Substitutions in a nanobody against a Casjensviridae transcriptional regulator

The target was a transcriptional regulator from Casjensviridae, possibly just one domain of it: MRRDLTLDSLDSADARVRYLLRRIALMLDPPYGRLNAICEKYNWHETTVSRWQRLGCVPRDKASILHKDFNREIGFNLEDLVGDDIAE

The starting nanobody, numbered sequentially along its chain, was: QVQLQESGGGLVQAGGSLRLSCAASGITISSYMVAWYRQTPGKQRERIAIIRRSGRIEYVDSVKGRFTISRDDAKNTMYLQMNSLIPEDTAVYYCNLARLSGSDVLEFWGRGTQVTVSS

Computed backbone of the complex, before any changes:
């Protein structure tokens, strides 16, 4: 099984989003794991990822990018990053 | 232009209650997540309650059972009912609107209202 087992132990959508963004940041910026490292990789505004972590959800387009690039290493579903947002 | 205006803050004795209101103008709150944050000096602003776009409501543990977030879309206003207040609830309280819009976040903040709980 590829799925990160920590995700199964987290009991809210918020917690899973925050965990995943931190895991991705750690992969890009060891050992510090600055969230800004994600912004630097994709040339996103420097506050973008911290805002997502505070909200506990990531826009689906951006979540798809992160899923494509990091799912092999971390093992998560796209919906784990999208969080508690409803499709319109 | 969008404005969020908090009201209902003030001084209250421990064990008391307050109801905070946040009236929105220049924007319709119905399609947003609504949330209340609070901040004490020297600490980061903390989200304490949120109504998600799904309708799910979440609270931090320190306020569960004592605080109730609600919204009245017809009045374009959100509320925070605060019961059983303790001195540790003393903070500036901010209302927040947020939503994901395509690939961006749309977010608005109120200016904050002081709540002081005395023993």
């Amino acid at each position: 099984m590829r799925r990160d087992l920590t995700l199964d132990s987290l009991d809210s959508a918020d917690a899973r989003v925050r965990y995943l963004l931190r895991r991705i940041a750690l992969m890009l910026d060891p050992p510090y794991g600055r969230l800004n490292a994600i912004c630097e990789k994709y040339n996103w505004h420097e506050t973008t990822v911290s805002r997502w972590q505070r909200l506990g959800c990531v826009p689906r387009d951006k979540a798809s990018i992160l899923h494509k690039d990091f799912n092999r290493e971390i093992g998560f579903n796209l919906e784990d990053l999208v969080g508690d947002d409803i499709a319109e | 232009q969008v404005q969020l205006q908090e009201s209902g803050g003030g001084l209250v004795q421990a064990g008391g209650s307050l109801r905070l209101s946040c009236a929105a103008s220049g924007i319709t709150i119905s399609s947003y997540m609504v949330a209340w944050y609070r901040q004490t000096p020297g600490k980061q602003r903390e989200r304490i309650a949120i109504i998600r776009r799904s309708g799910r409501i979440e609270y931090v543990d320190s306020v569960k059972g004592r605080f109730t977030i609600s919204r009245d879309d017809a009045k374009n206003t959100m509320y925070l009912q605060m019961n059983s207040l303790i001195p540790e609830d003393t903070a500036v309280y901010y209302c927040n609107l947020a939503r994901l819009s395509g690939s961006d976040v749309l977010e608005f903040w109120g200016r904050g209202t002081q709540v002081t709980v005395s023993s």

Every structure here was computed, and every verdict on binding is a prediction from a modelled interface rather than a measurement.

1. With Ser54Gln + Ala98Pro, predicted binding suffered. In the starting design, our first incumbent, Ser54 of CDR2 hydrogen-bonded to the target's Asp84 and touched its Ile86, while Ala98 of CDR3 rested on the target's Leu55. The mutant could not be placed reliably on the target. Proline may have distorted the base of CDR3, but either substitution could have been responsible.

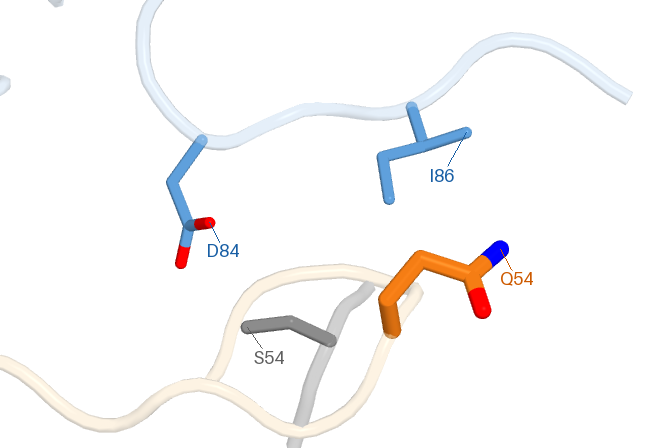
Ser54Gln near the target's Asp84 and Ile86, with the old side chain in gray, the new one in orange and target residues in blue. Throughout, dashed lines are the polar contacts of just the one model drawn; the discussion ignores those that don't recur across predictions.

2. The complex with the binder bearing Arg53Leu + Ser54Asp was likely looser than the incumbent's. Arg53 had formed a salt bridge with the target's Asp85, next to Ser54's partner, Asp84. No trustworthy model emerged, but consider the charges: the mutant removed a positive one and added a negative one, plausibly a poor match for two aspartates.

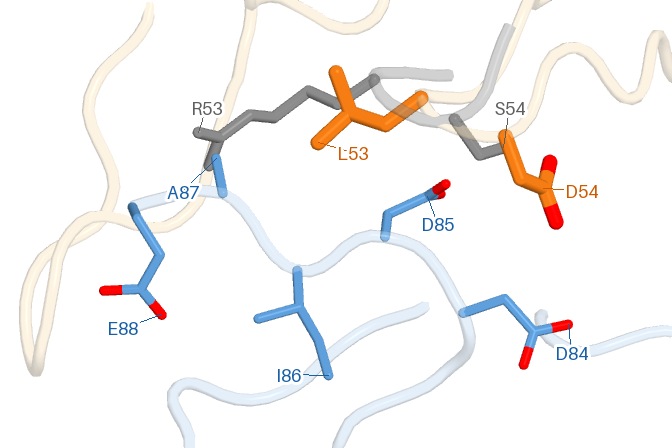
Arg53Leu + Ser54Asp beside the target's Asp84, Asp85 and Ile86.

3. When Ser54Lys + Ser103Met was introduced, predicted binding was essentially unchanged. Lys54 traded serine's contacts for a salt bridge with the target's Asp85. In CDR3, Met103 gave up a hydrogen bond to the target's Lys62 but packed against that residue, Trp44 and Trp52, its backbone bonding to Trp52. The binder's Met33 also reached the target's Ile86. Gains and losses may have cancelled, and the incumbent stayed.

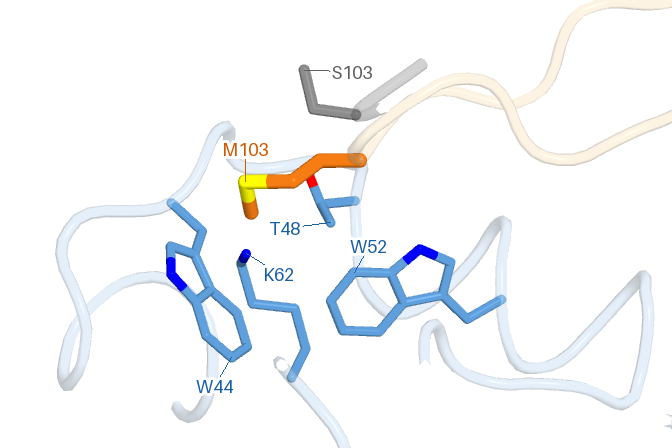
Ser103Met near the target's Trp44, Trp52 and Lys62, with the old binder laid onto the new pose.

4. As for Val34Met, predicted binding was unaffected. Neither side chain at this CDR1 position made lasting contact with the target. Residue 34 usually points into a nanobody's core, which would explain the indifference. The substitution was not kept.

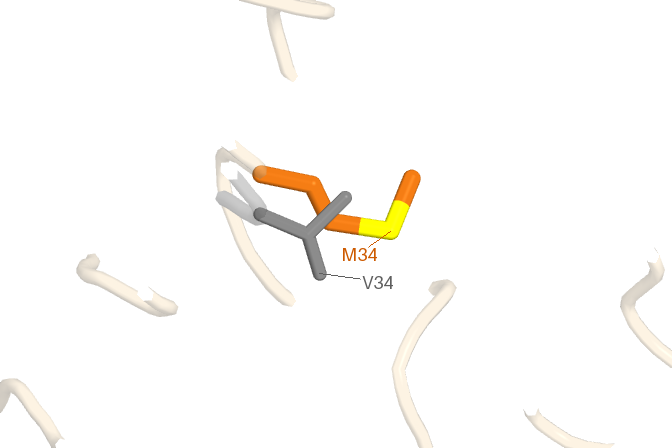
Val34Met, with no target residue close enough to be drawn.

5. The complex bearing Ile29Leu was likely no different in strength from the incumbent's. This CDR1 residue, too, had no steady partner before or after. Elsewhere, the framework's Tyr37 stopped packing against the target's Arg54, at no evident cost. We still had the starting design.

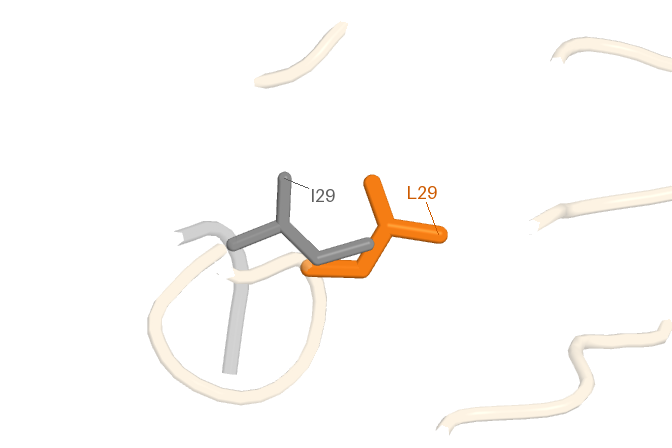
Ile29Leu, with no target residue near enough to appear.

6. Introducing Ala98Gly + Leu100Val weakened predicted binding. Ala98 had touched the target's Leu55, and Leu100 had lain against its Cys57, Pro59 and Asp85. Both substitutions trimmed nonpolar side chains, and glycine could also have made CDR3 floppier. The mutant's position on the target was uncertain, and the two effects could not be separated.

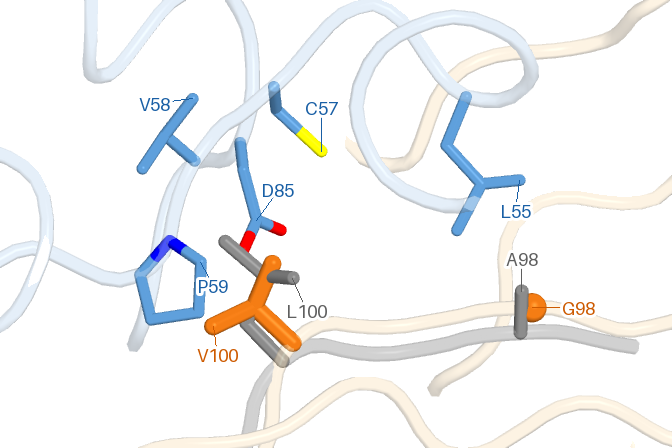
Ala98Gly + Leu100Val among the target's Leu55, Cys57, Pro59 and Asp85.

7. With Arg52Gly + Ser103Gly + Val105Tyr, predicted binding suffered. The binder's Arg52 had done three jobs on the target: a salt bridge to Asp14, a hydrogen bond to the Leu55 backbone and packing against Asp84. Ser103 had bonded to the target's Lys62, and Val105 had touched its Arg51 and Leu55. No dependable arrangement was found. Losing the arginine was an obvious suspect, though it was never tested alone.

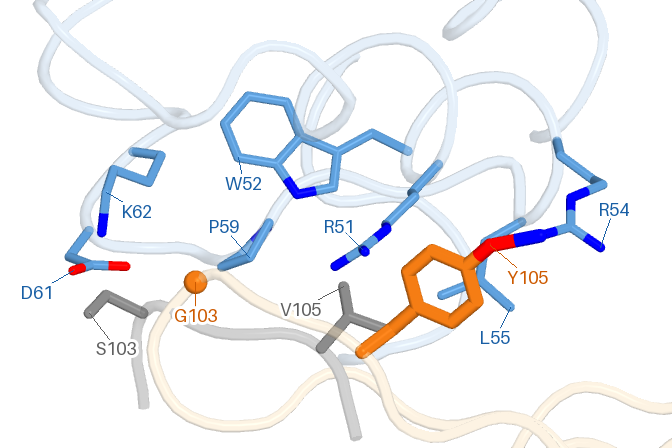
Ser103Gly and Val105Tyr near the target's Arg51, Leu55 and Lys62.

8. The complex bearing Glu58Tyr was likely about as tight as the incumbent's. Glu58, in CDR2, had sat close to two like charges, the target's Asp14 and Asp84. Tyrosine removed that charge, hydrogen-bonded to Asp84 and packed against it and Ser12. However, the framework loosened around the target's Arg54, losing Tyr37's packing and Arg47's hydrogen bond to its backbone. Those losses perhaps offset the gain, and tyrosine was not adopted.

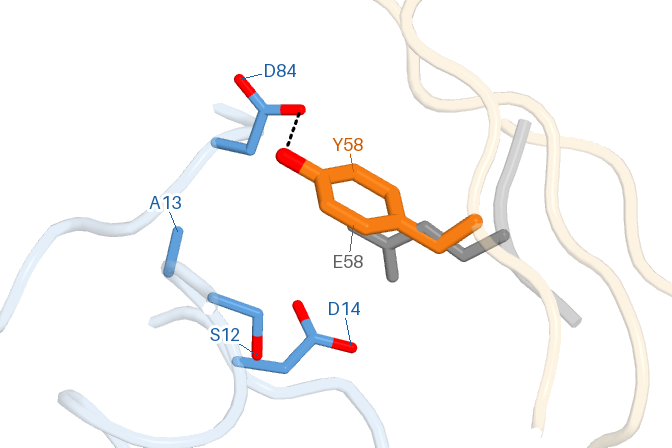
Glu58Tyr facing the target's Ser12, Asp14 and Asp84.

9. When Arg53Lys + Glu58Asp + Glu107Asp went into the incumbent, predicted binding was weakened. Notice that every charge was preserved. Arg53 had paired with the target's Asp85 and Glu107 with its Arg54, while position 58 remained an acid where acids had surrounded it. Side-chain reach or shape may have mattered, but without a credible model no single substitution could be blamed.

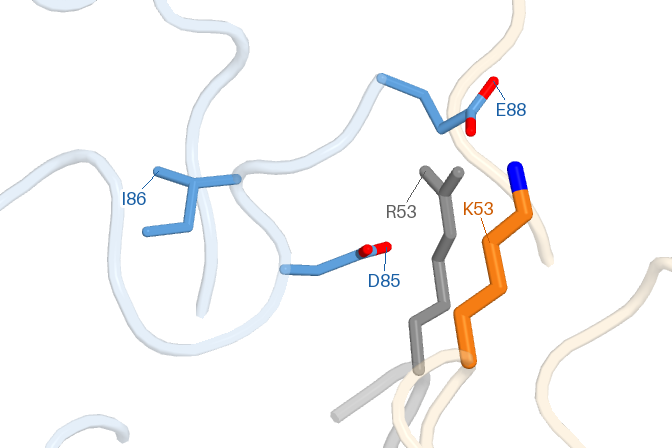
Arg53Lys beside the target's Asp85, Ile86 and Glu88.

10. With Glu58Gln, predicted binding improved. Glutamine kept glutamate's size, shed its charge and hydrogen-bonded to the target's Asp14, so a likely repulsion became an attraction. Tyrosine had removed the charge too, without benefit; glutamine apparently succeeded because it also left the framework contacts undisturbed. This mutant became the incumbent.

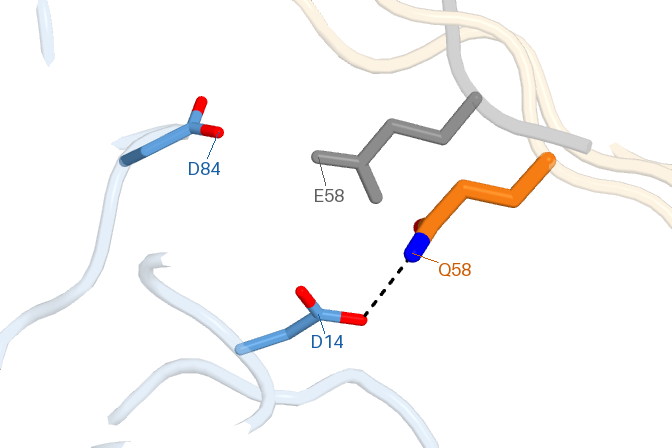
Glu58Gln next to the target's Asp14 and Asp84.

11. The complex bearing Glu107Ile was likely far looser than the new incumbent's. Glu107, late in CDR3, had formed a salt bridge with the target's Arg54, something isoleucine cannot do. The mutant no longer settled convincingly on the target. Since this was a lone substitution, it suggested that the charge pair was an important anchor.

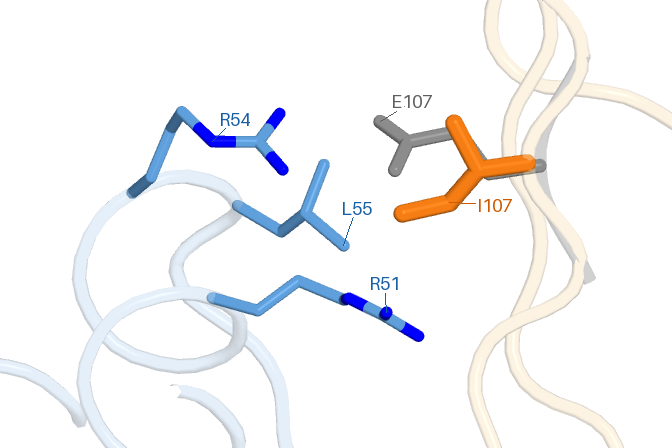
Glu107Ile near the target's Arg51, Arg54 and Leu55, with the mutant laid onto the earlier design's pose.

12. When Met33Phe was introduced, predicted binding was greatly weakened. In the incumbent, this CDR1 methionine lay against the target's Asp85. A rigid ring may not have fitted where a flexible chain did, although the mutant's model was too uncertain to show a clash.

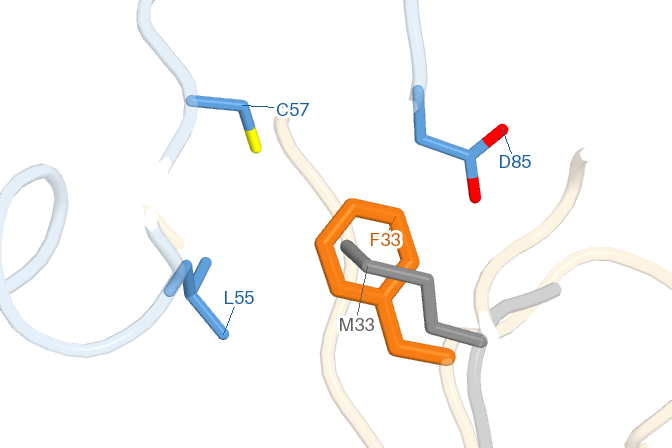
Met33Phe near the target's Leu55, Cys57 and Asp85.

13. As for Ser54Asp on its own, predicted binding suffered badly. By now Ser54 only grazed the target's Asp84 and Asp85, so there was little contact to lose. No reliable complex was obtained, and the likeliest explanation was repulsion from those two acids. That would also fit the second mutant, which carried the same aspartate.

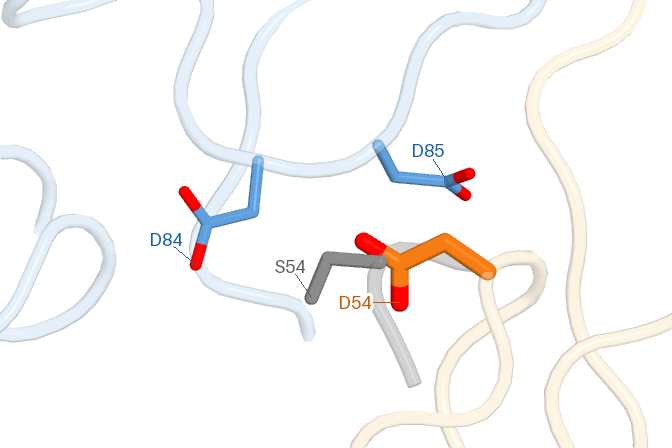
Ser54Asp beside the target's Asp84 and Asp85.

14. The complex bearing Arg53Leu + Ser54Thr was likely much looser than the incumbent's. Arg53 had been packing against the target's Asp85, with Ser54 at the fringe of the same acidic stretch. The mutant's placement was unresolved. All three mutants that replaced Arg53 had now fared poorly, hinting that arginine mattered, but each carried other substitutions.

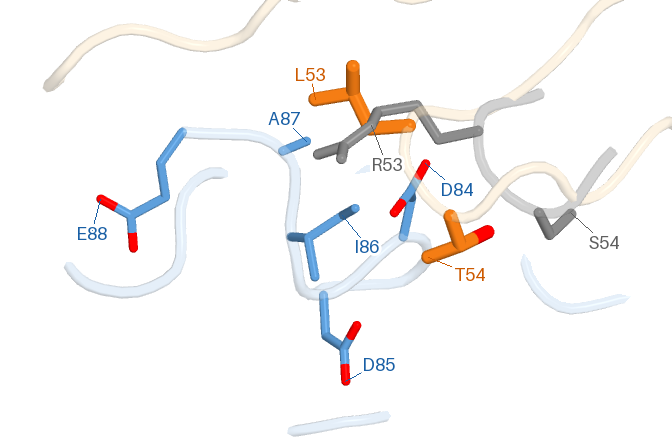
Arg53Leu + Ser54Thr along the target's Asp84, Asp85, Ile86 and Ala87.

15. Introducing Ser54Val + Gly102Tyr improved predicted binding. Val54 only brushed the target's Asp84, Ile86 and Ala87. In CDR3, Gly102 had made a backbone-to-backbone hydrogen bond with the target's Arg60; tyrosine kept it, added another with Asp61 and packed against both. Elsewhere, the binder's Arg52 gained packing with Asp14 and its Ala98 with Leu55, while Met33 and Arg53 lost theirs with the target's Asp85. The richer contacts pointed toward tyrosine, but neither substitution was isolated. Both were carried forward.

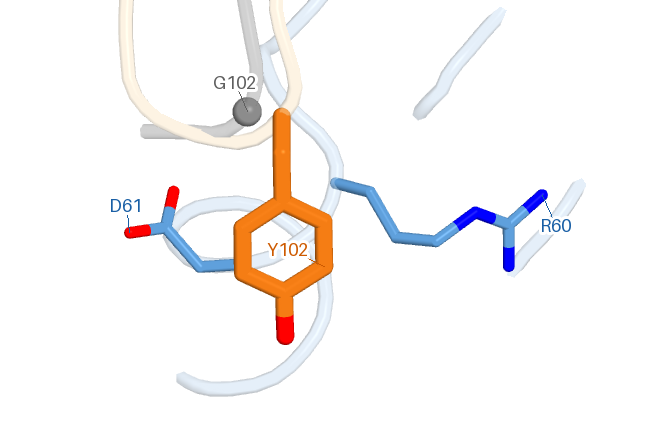
Gly102Tyr against the target's Arg60 and Asp61.

16. With Leu100Val, predicted binding improved greatly, giving a new incumbent. Valine retained leucine's contacts with the target's Cys57, Val58 and Pro59, added Ile86 and made a backbone-to-backbone hydrogen bond with Ala87. Met33 and Arg53 returned to the target's Asp85, Arg53 also bonding through its backbone, though Val105 left the target's Leu55. The shorter side chain perhaps let the surfaces close together. Recall that the sixth mutant included this substitution: its setback may have come from Ala98Gly or from the earlier background.

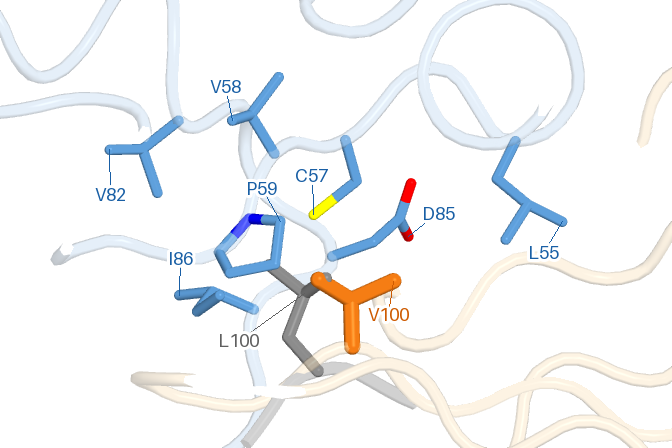
Leu100Val among the target's Cys57, Val58, Pro59 and Ile86.

17. The complex bearing Arg99Leu + Ser101Gln + Glu107Asp was likely tighter than the incumbent's, and all three were kept. Leu99 touched the target's Ala87 as arginine had, Gln101 stayed as peripheral as serine, and Asp107 preserved the salt bridges that glutamate by then made with the target's Arg51 and Arg54. The only addition was a hydrogen bond from the Val54 backbone to the target's Asp85. The contacts did little to explain the gain.

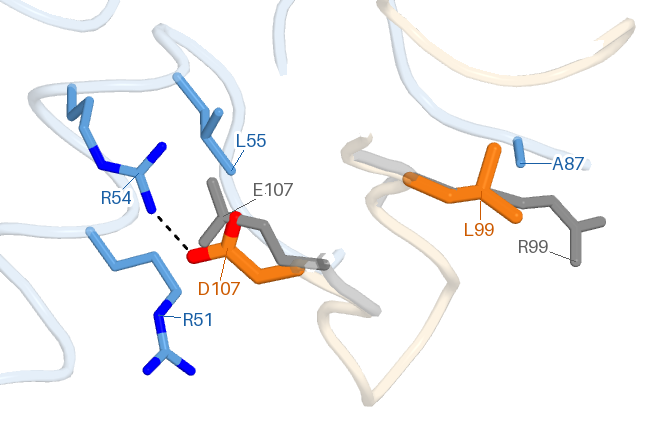
Arg99Leu and Glu107Asp with the target's Arg51, Arg54 and Ala87.

18. When Ser103Val was introduced, predicted binding was weakened. The backbone of Ser103 had hydrogen-bonded to the target's Lys62. Valine lost that bond and leaned on the target's Asp61 instead, while Val100 gained contact with its Leu55. Branching may have shifted the loop without enough compensation; the earlier methionine, tolerated alongside Lys54, had found more extensive packing.

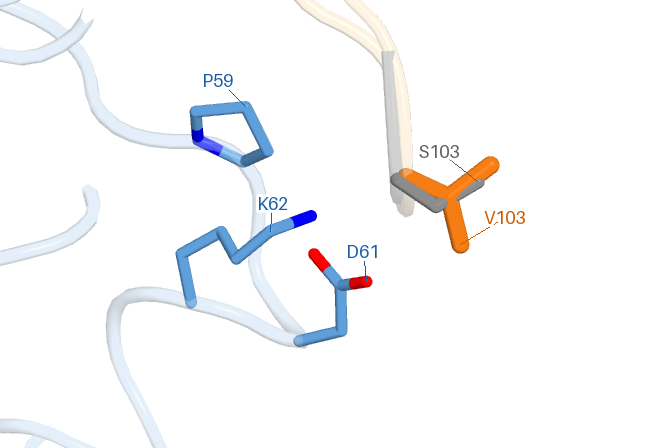
Ser103Val near the target's Pro59, Asp61 and Lys62.

19. With Val100Leu + Ser103Phe, predicted binding suffered severely. Val100 had fitted against the target's Cys57 to Pro59 and Ile86 and bonded to its Ala87 backbone, while Ser103 had held its Lys62. The mutant yielded no believable complex. It reversed a strongly favorable substitution and put a large ring in place of serine, and both may have contributed.

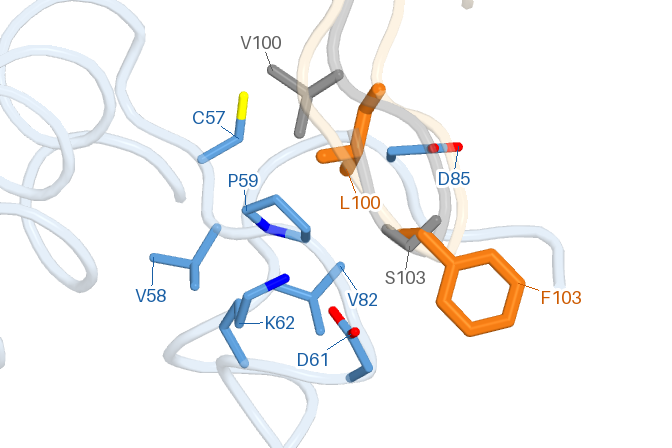
Val100Leu + Ser103Phe near the target's Cys57, Val58, Pro59 and Lys62.

The best design overall was the seventeenth mutant, carrying Ser54Val + Glu58Gln + Arg99Leu + Leu100Val + Ser101Gln + Gly102Tyr + Glu107Asp. It was predicted to bind far better than the start, through a confidently modelled interface.

Its sequence was: QVQLQESGGGLVQAGGSLRLSCAASGITISSYMVAWYRQTPGKQRERIAIIRRVGRIQYVDSVKGRFTISRDDAKNTMYLQMNSLIPEDTAVYYCNLALVQYSDVLDFWGRGTQVTVSS

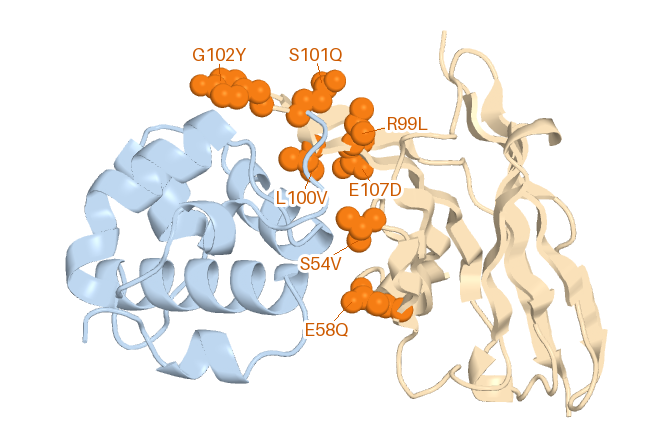
The whole final complex, with the target in pale blue, the binder in pale orange and side chains that differ from the start as orange spheres.

So what did this target want? Opposite its acidic Asp14, Asp84 and Asp85, the predictions favored a positive or neutral CDR2: arginines at 52, 53 and 56, glutamine at 58, and an uncharged residue such as valine at 54. Opposite its Arg51 and Arg54, they favored an acid at binder position 107, with the framework's Tyr37 and Arg47 also holding the target's Arg54.

Between those charged patches, the predictions favored modest nonpolar side chains: the binder's Met33 and Ala98 on the target's Leu55, Val105 against its Arg51 and Pro59, and above all valine at 100 against its Cys57 to Pro59 and Ile86. The binder's Tyr102 and Ser103 supplied backbone hydrogen bonds along the target's Arg60 to Lys62, although tyrosine's benefit was seen only together with Val54.

The clearest things to avoid, by these predictions, were aspartate at binder position 54, phenylalanine at 33, valine at 103 and loss of the acid at 107. Replacing the binder's Arg52, Arg53 or Ala98 also looked risky, though that evidence came only from combined substitutions.